# Substitutions in a minibinder against a FlgN family protein

The target is a FlgN family protein from Lachnospiraceae.

Target sequence: MDNTLNEFACSITLITDTVKELRQIEEQKAISASEGRHDKMDEFLKQEQVFLLKLRGLEQSRLRCMEAMGWKDLTFRGILSGLPKAQKERLLPLFTDLDRELGLLLDAKDSAQRIITLRLAEFQQALLKRGQSNQLFERKA

Starting binder sequence: MTVEELLKKYPTKEDLKKFVERYEELYERDKKEFREAIISLIKAISDLKGPEELKKLLEKFEKQ

All structures and outcomes here are computed predictions, not laboratory measurements.

1. What do the binder substitutions Y23F and K49R do? Tyr23 hydrogen-bonds to the target's His38 and lies against Met41, Ile116 and Phe123, while Lys49 forms a salt bridge with target Asp99. The prediction is about level, so the starting design remains the incumbent, the best so far. Phe23 loses the hydrogen bond but keeps the packing and adds target Leu120, and Arg49 preserves the salt bridge. The hydroxyl appears dispensable.

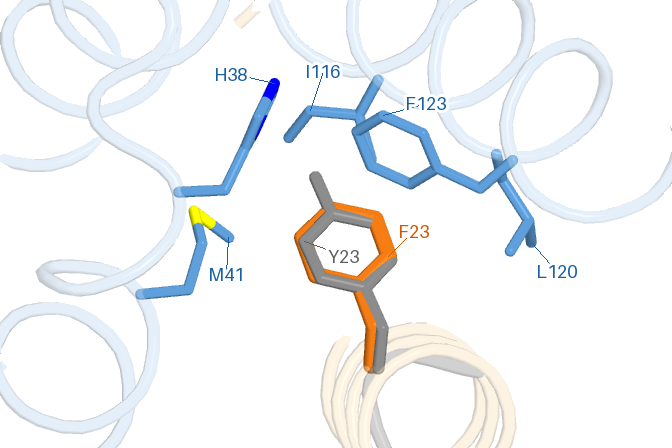
Y23F, with the old side chain in gray, the new in orange, and target His38, Met41, Ile116, Leu120 and Phe123 in blue. These views use one predicted model apiece and draw its polar contacts as dashes; the text follows the consensus of the predictions, so the two can differ.

2. How do V20I and D30E fare? Val20 touches target Phe123, and Asp30 pairs with target Lys29 and Lys109, close to the acidic Glu26 and Glu48. The calculation has no real preference, and the incumbent stays. Ile20 also reaches target Gln124 and Leu127, while Glu30 keeps both salt bridges. Each position seems to accommodate an extra carbon when its chemistry is preserved.

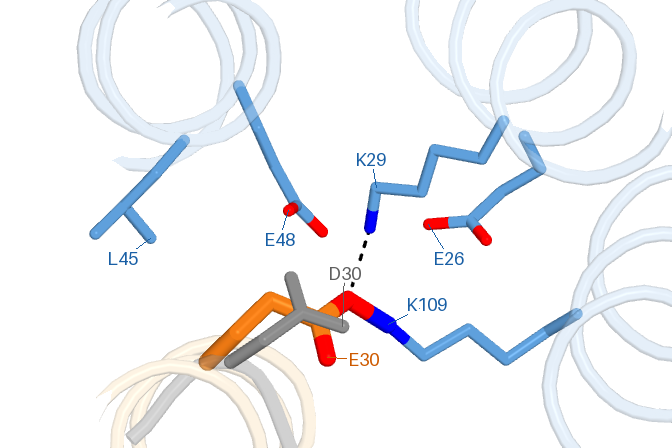
D30E among target Glu26, Lys29, Leu45, Glu48 and Lys109.

3. What follows from L16G and L48I? Leu16 rests on target Leu127 and Arg130, and Leu48 on target Asp99. The pair is disfavored by the calculation and dropped. Both new residues only graze the target, and the binder's Lys13 loses its packing too. Glycine may loosen the helix, and isoleucine's branching may fit poorly, but this step cannot separate the effects.

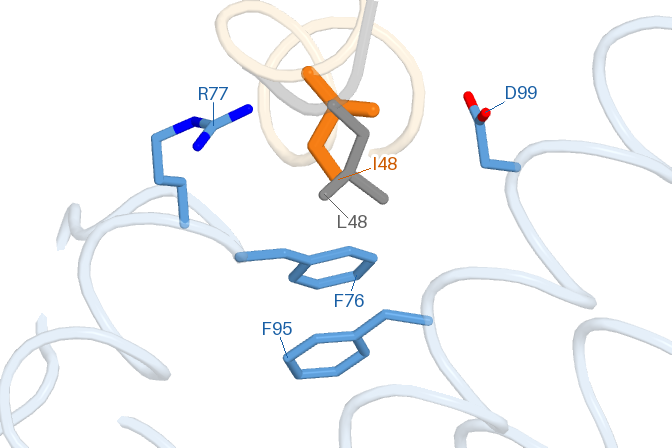
L48I with target Phe76, Arg77, Phe95 and Asp99.

4. What happens with two tryptophans, V20W and D30W? They replace the valine on target Phe123 and the aspartate bridging target Lys29 and Lys109. The variant comes out far behind in the prediction and is discarded. The binder shifts: Trp20 meets target Leu120, Leu136 and Phe137, while Trp30 hydrogen-bonds to target Glu48 and forms neither salt bridge. Added bulk, lost charge or both probably displace it.

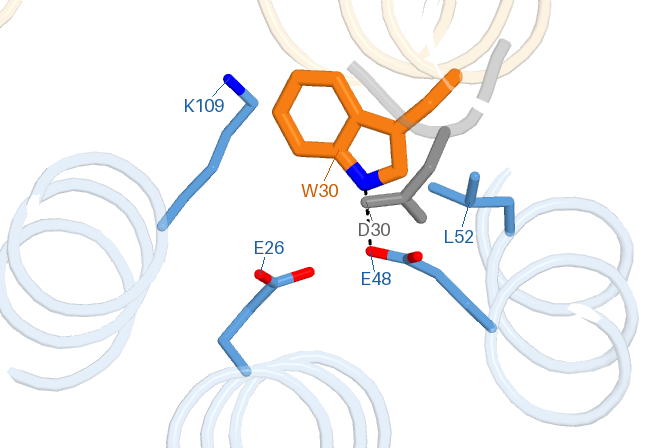
D30W near target Glu26, Glu48, Leu52 and Lys109, with the old binder overlaid on the new pose.

5. Where do A37E and F61V leave the design? Ala37 contacts target Leu52, and Phe61 contacts target Leu106. The calculation disfavors them, so neither is kept. Glu37 forms a salt bridge with target Arg56, but the binder's Glu36 loses its own, suggesting an exchange with no net gain. Val61 still touches Leu106, though it may cover that residue less well.

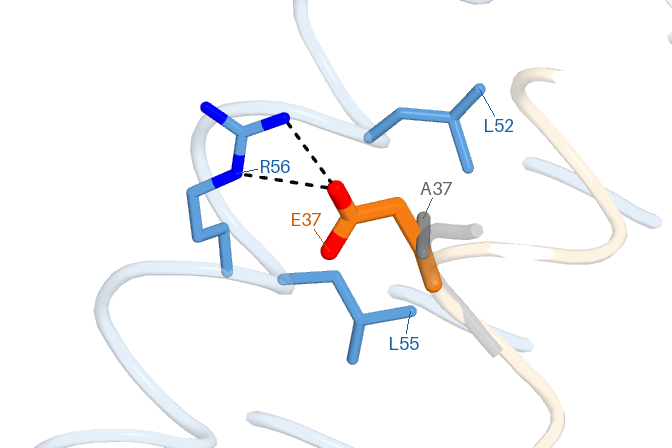
A37E beside target Leu52, Leu55 and Arg56.

6. What is the effect of I45V with K49R? Ile45 sits against target Phe76, Leu98 and Asp99, the last also being Lys49's partner. The result is roughly a tie, leaving the incumbent in place. Val45 no longer reaches Leu98, while Arg49 retains the salt bridge and adds a hydrogen bond to Asp99's backbone. These changes may be minor, or may offset each other.

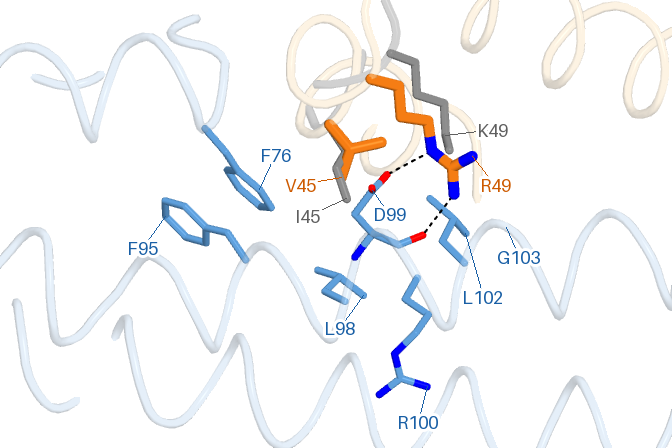
I45V and K49R with target residues including Phe76, Leu98, Asp99 and Leu102.

7. How does the design respond to A37I and S40V? Ala37 lies on target Leu52, and Ser40 hydrogen-bonds to target Glu59. This variant comes out ahead in the prediction and becomes the incumbent. Val40 gives up the hydrogen bond to nestle against target Leu52, Leu55 and Arg56, whereas Ile37 only brushes Leu52 and Leu105. Nonpolar side chains plausibly suit this leucine-rich surface, although neither substitution is tested alone.

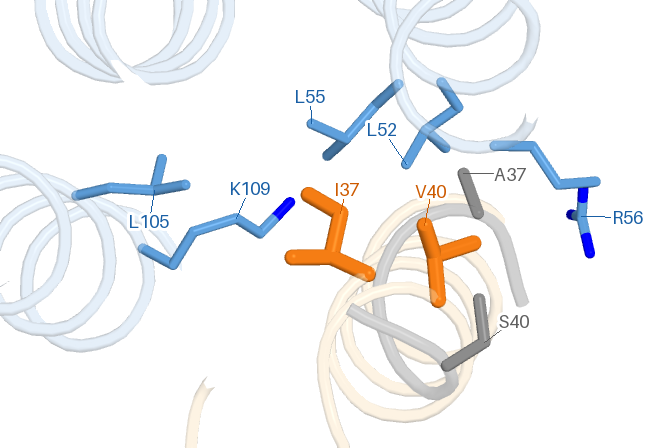
S40V and A37I near target Leu52, Leu55, Arg56 and Leu105, with the old binder overlaid on the new pose.

8. What comes of F34W and K49E? Phe34 leans on target Leu106 and Lys109, and Lys49 still pairs with target Asp99. Predicted binding is about the same, and the incumbent stands. Trp34 adds target Leu105, while Glu49 puts a negative charge beside Asp99. Either that salt bridge matters little or packing gains conceal its loss.

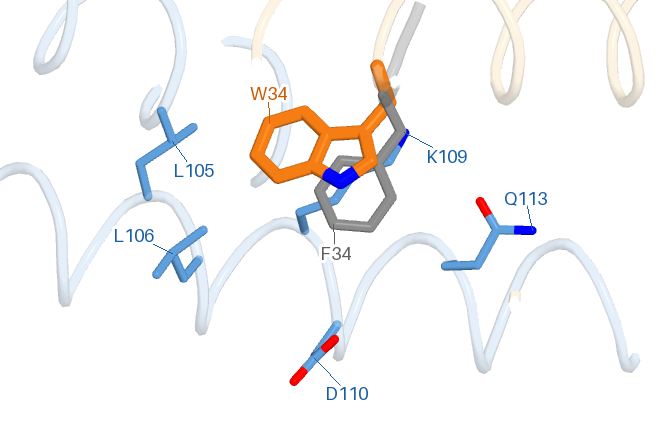
F34W with target Leu105, Leu106, Lys109, Asp110 and Gln113.

9. What do R22Y and D47N change? Arg22 forms a salt bridge with target Asp42; Asp47 forms one with target Arg62 and shares a backbone hydrogen bond with Phe76. The calculation finds little difference, so neither is adopted. Tyr22 makes scant contact. Asn47 keeps the backbone bond and hydrogen-bonds to target Arg62 and the backbone of Leu74, which may make up for the missing charge.

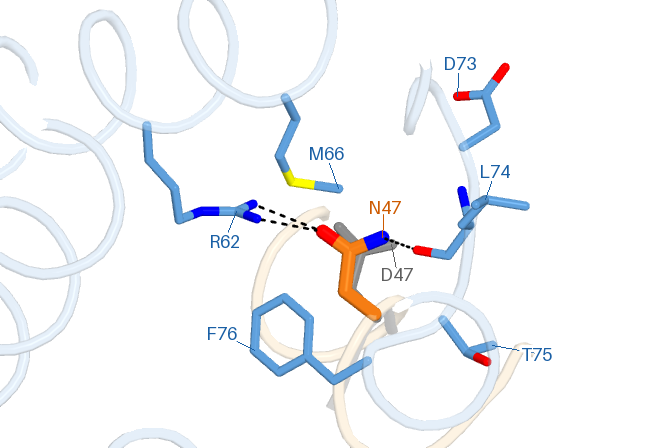
D47N with target residues including Arg62, Leu74 and Phe76.

10. How do T2S and A44L compare with the incumbent? Thr2 hardly reaches target Arg119, and Ala44 has only glancing contact with target Glu59 and Arg62. The pair is favored by the calculation, and both substitutions are carried forward. Ser2 remains peripheral, while Leu44 fits against target Arg62, Phe76 and Leu98. Filling this largely nonpolar space is a plausible explanation, though the step does not isolate it.

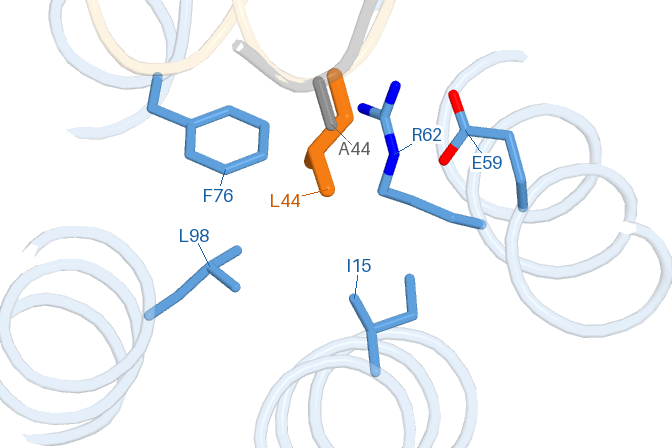
A44L among target Ile15, Glu59, Arg62, Phe76 and Leu98.

11. What about the aromatic exchanges F19W and Y27F? Phe19 touches target Phe123, and Tyr27 lies over target Thr117 and Leu120. The variant runs level in the prediction and is set aside. Trp19 adds target His38, and Phe27 adds target Gln113 and Ile116. Some contacts disappear elsewhere, which may be why the broader packing brings no advantage.

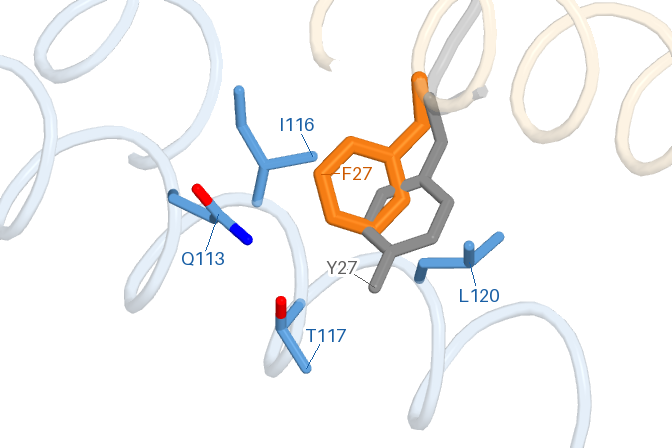
Y27F beside target Gln113, Ile116, Thr117 and Leu120.

12. And if F19W is paired with K13I? Lys13 rests against target Arg130 and Gly131, with Phe19 on target Phe123. Neither design is clearly favored, so the incumbent continues. Trp19 again reaches target His38, while Ile13 keeps only Arg130. Position 13 does not appear to need a positive charge.

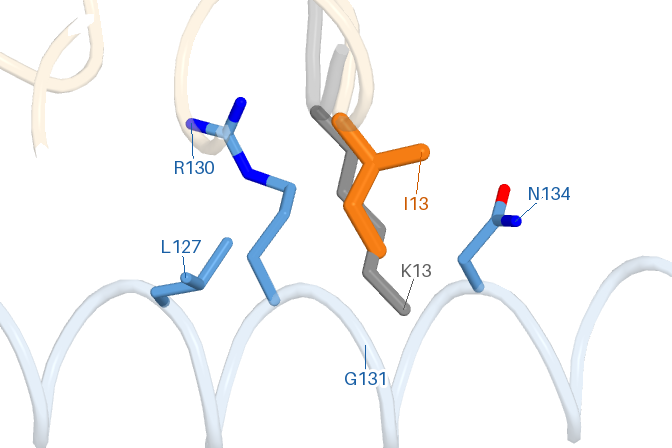
K13I with target Leu127, Arg130, Gly131 and Asn134.

13. What results from D30G and E36D? Asp30 bridges target Lys29 and Lys109 and touches Leu45, while Glu36 hydrogen-bonds to target Gln49. The prediction puts this variant behind, and it is not kept. Both shorter residues are left almost out of contact. The lost salt bridges and glycine's flexibility within a helix are likely costs, though the missing hydrogen bond may contribute.

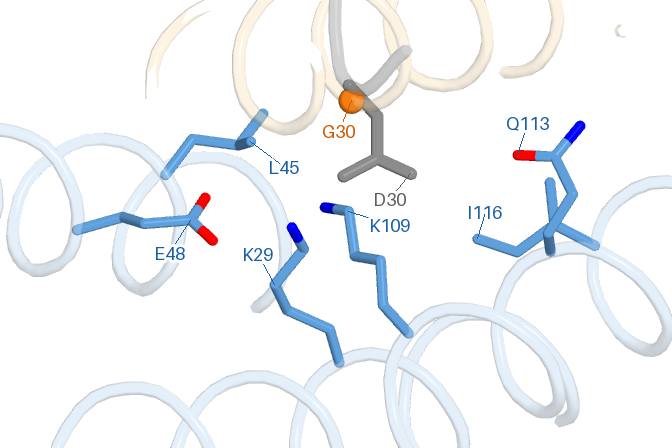
D30G with target residues including Lys29, Leu45 and Lys109.

14. How do L16Y and Y23F perform together? Leu16 contacts target Leu127 and Arg130; Tyr23 now sits among target His38, Ile116, Arg119, Leu120 and Phe123. The computed outcome is essentially unchanged, and the incumbent holds. Tyr16 lies along target Phe123, Ala126 and Leu127, hydrogen-bonding to Phe123's backbone. Phe23 meets target Ala33, Met41, Leu120 and Phe123. Both rings seem to provide comparable nonpolar cover.

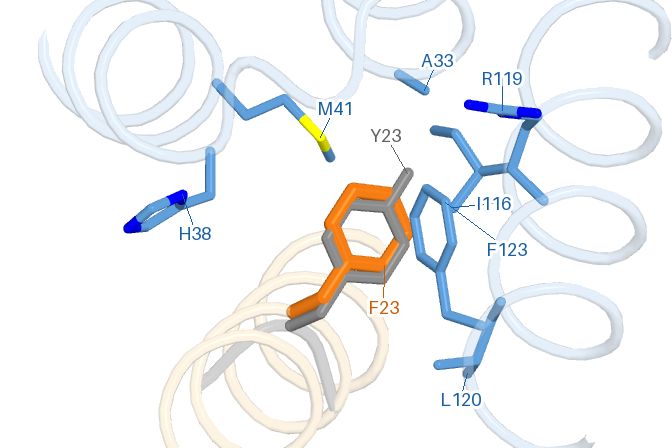
Y23F with target residues including Ala33, Met41, Leu120 and Phe123.

15. What if Y23F comes with F34D? Tyr23 occupies the same site, and Phe34 covers target Leu105, Leu106 and Lys109. The two designs come out about even, so the incumbent is retained. Phe23 keeps the tyrosine's neighbors and adds target Ala33 and Met41. Asp34 leaves the leucines and pairs with target Lys29 and Lys109, near Glu26 and Glu48, while the binder's Asp30 loses its bridge to Lys109. The new charge pairing may compensate for the lost ring.

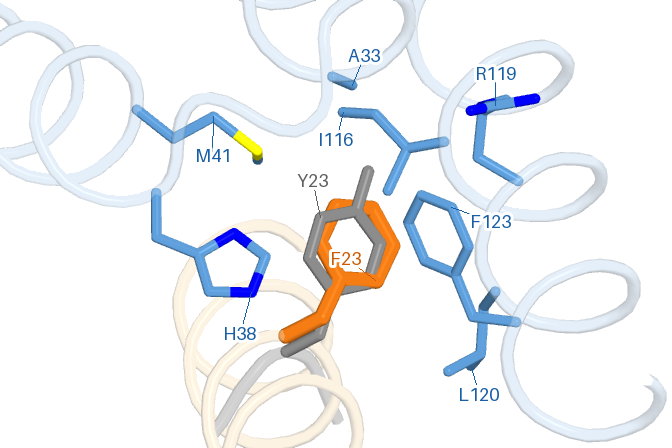
Y23F among target Ala33, His38, Met41, Ile116, Arg119, Leu120 and Phe123.

16. What do D47G and L48Y bring? Asp47 engages target Arg62 and Phe76, and Leu48 now sits among target Phe76, Phe95, Leu98 and Asp99. The calculation disfavors the pair, which is dropped. Gly47 scarcely meets the target, and Tyr48 keeps only Phe76 and Asp99. Tyrosine may fit this patch less well than leucine, and glycine may cost both polar contacts and helix stability.

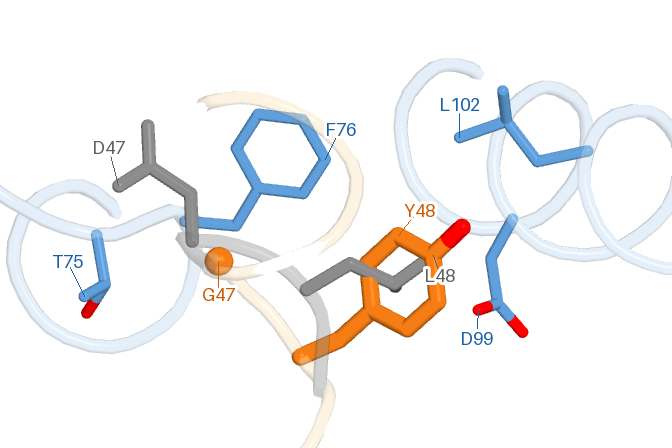
L48Y and D47G near target Thr75, Phe76, Asp99 and Leu102, with the old binder overlaid on the new pose.

17. How do E24K and E33T turn out? Glu24 touches target Leu120 and hydrogen-bonds to Gln124; Glu33 touches target Leu45 and hydrogen-bonds to Gln49, near Glu48. The prediction hardly moves, and the incumbent stays. Both hydrogen bonds go, leaving Lys24 on Leu120 and Thr33 on Glu48. Those bonds may be worth little, or reduced repulsion from Glu48 may balance their loss.

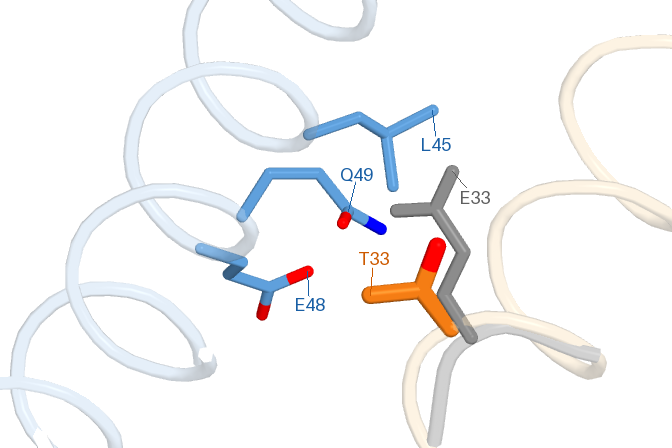
E33T beside target Leu45, Glu48 and Gln49.

18. What happens with R29K and K49R? Arg29 pairs with target Asp42 and touches Leu45, while Lys49 pairs with target Asp99. The calculation rates the variant about equal, so it is not adopted. Both salt bridges persist, and Arg49 also reaches target Leu102 and Asp99's backbone. Lysine and arginine look interchangeable here.

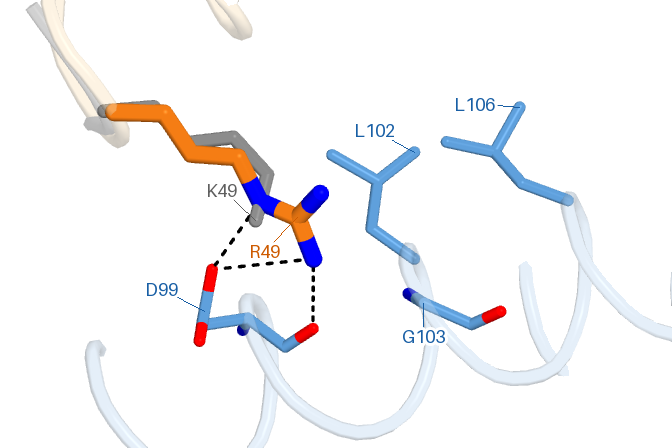
K49R with target Asp99, Leu102, Gly103 and Leu106.

The best design overall is the incumbent from step 10, carrying T2S, A37I, S40V and A44L. It comes out far ahead of the start in the prediction, and its interface is modelled with confidence.

Final binder sequence: MSVEELLKKYPTKEDLKKFVERYEELYERDKKEFREIIIVLIKLISDLKGPEELKKLLEKFEKQ

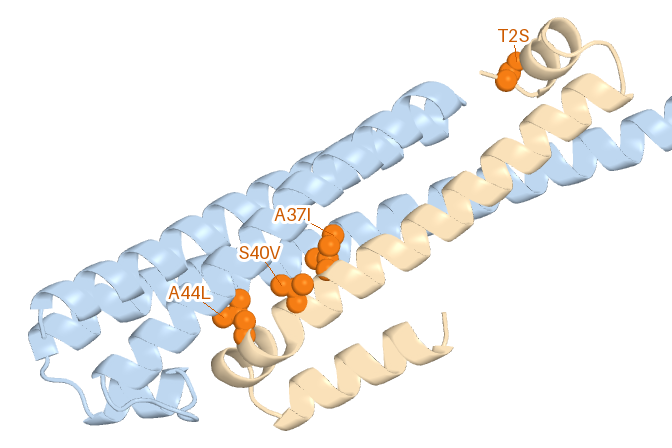
The final complex, with the target in pale blue, the binder in pale orange and the side chains that differ from the start as orange spheres.

The predictions favor a binder whose long second helix carries most of the interface, with nonpolar side chains facing the target's leucine-rich surface. In the best design, Ile37 meets target Leu22 and Leu52, Val40 meets target Leu52, Leu55 and Arg56, and Leu44 and Leu48 share the patch around target Phe76 and Leu98. Because the substitutions come in pairs, their individual contributions remain inferences.

Toward the helix's other end, the modelled interface uses aliphatic or aromatic residues at binder positions 16, 19, 20, 23 and 27 to cover the target around Leu120, Phe123 and Leu127. At binder position 30, the predictions favor aspartate or glutamate facing target Lys29 and Lys109. Position 47 accepts aspartate or asparagine beside target Arg62. Binder positions 34 and 49 appear more forgiving, the first taking an aromatic ring or aspartate and the second either charge.

The changes to avoid are those found in disfavored pairs: glycine at binder positions 16, 30 or 47, tryptophans at 20 and 30 together, isoleucine or tyrosine at 48, and glutamate at 37 combined with valine at 61. Both predicted gains accompany the replacement of small interface residues in the helix with medium-sized aliphatic ones.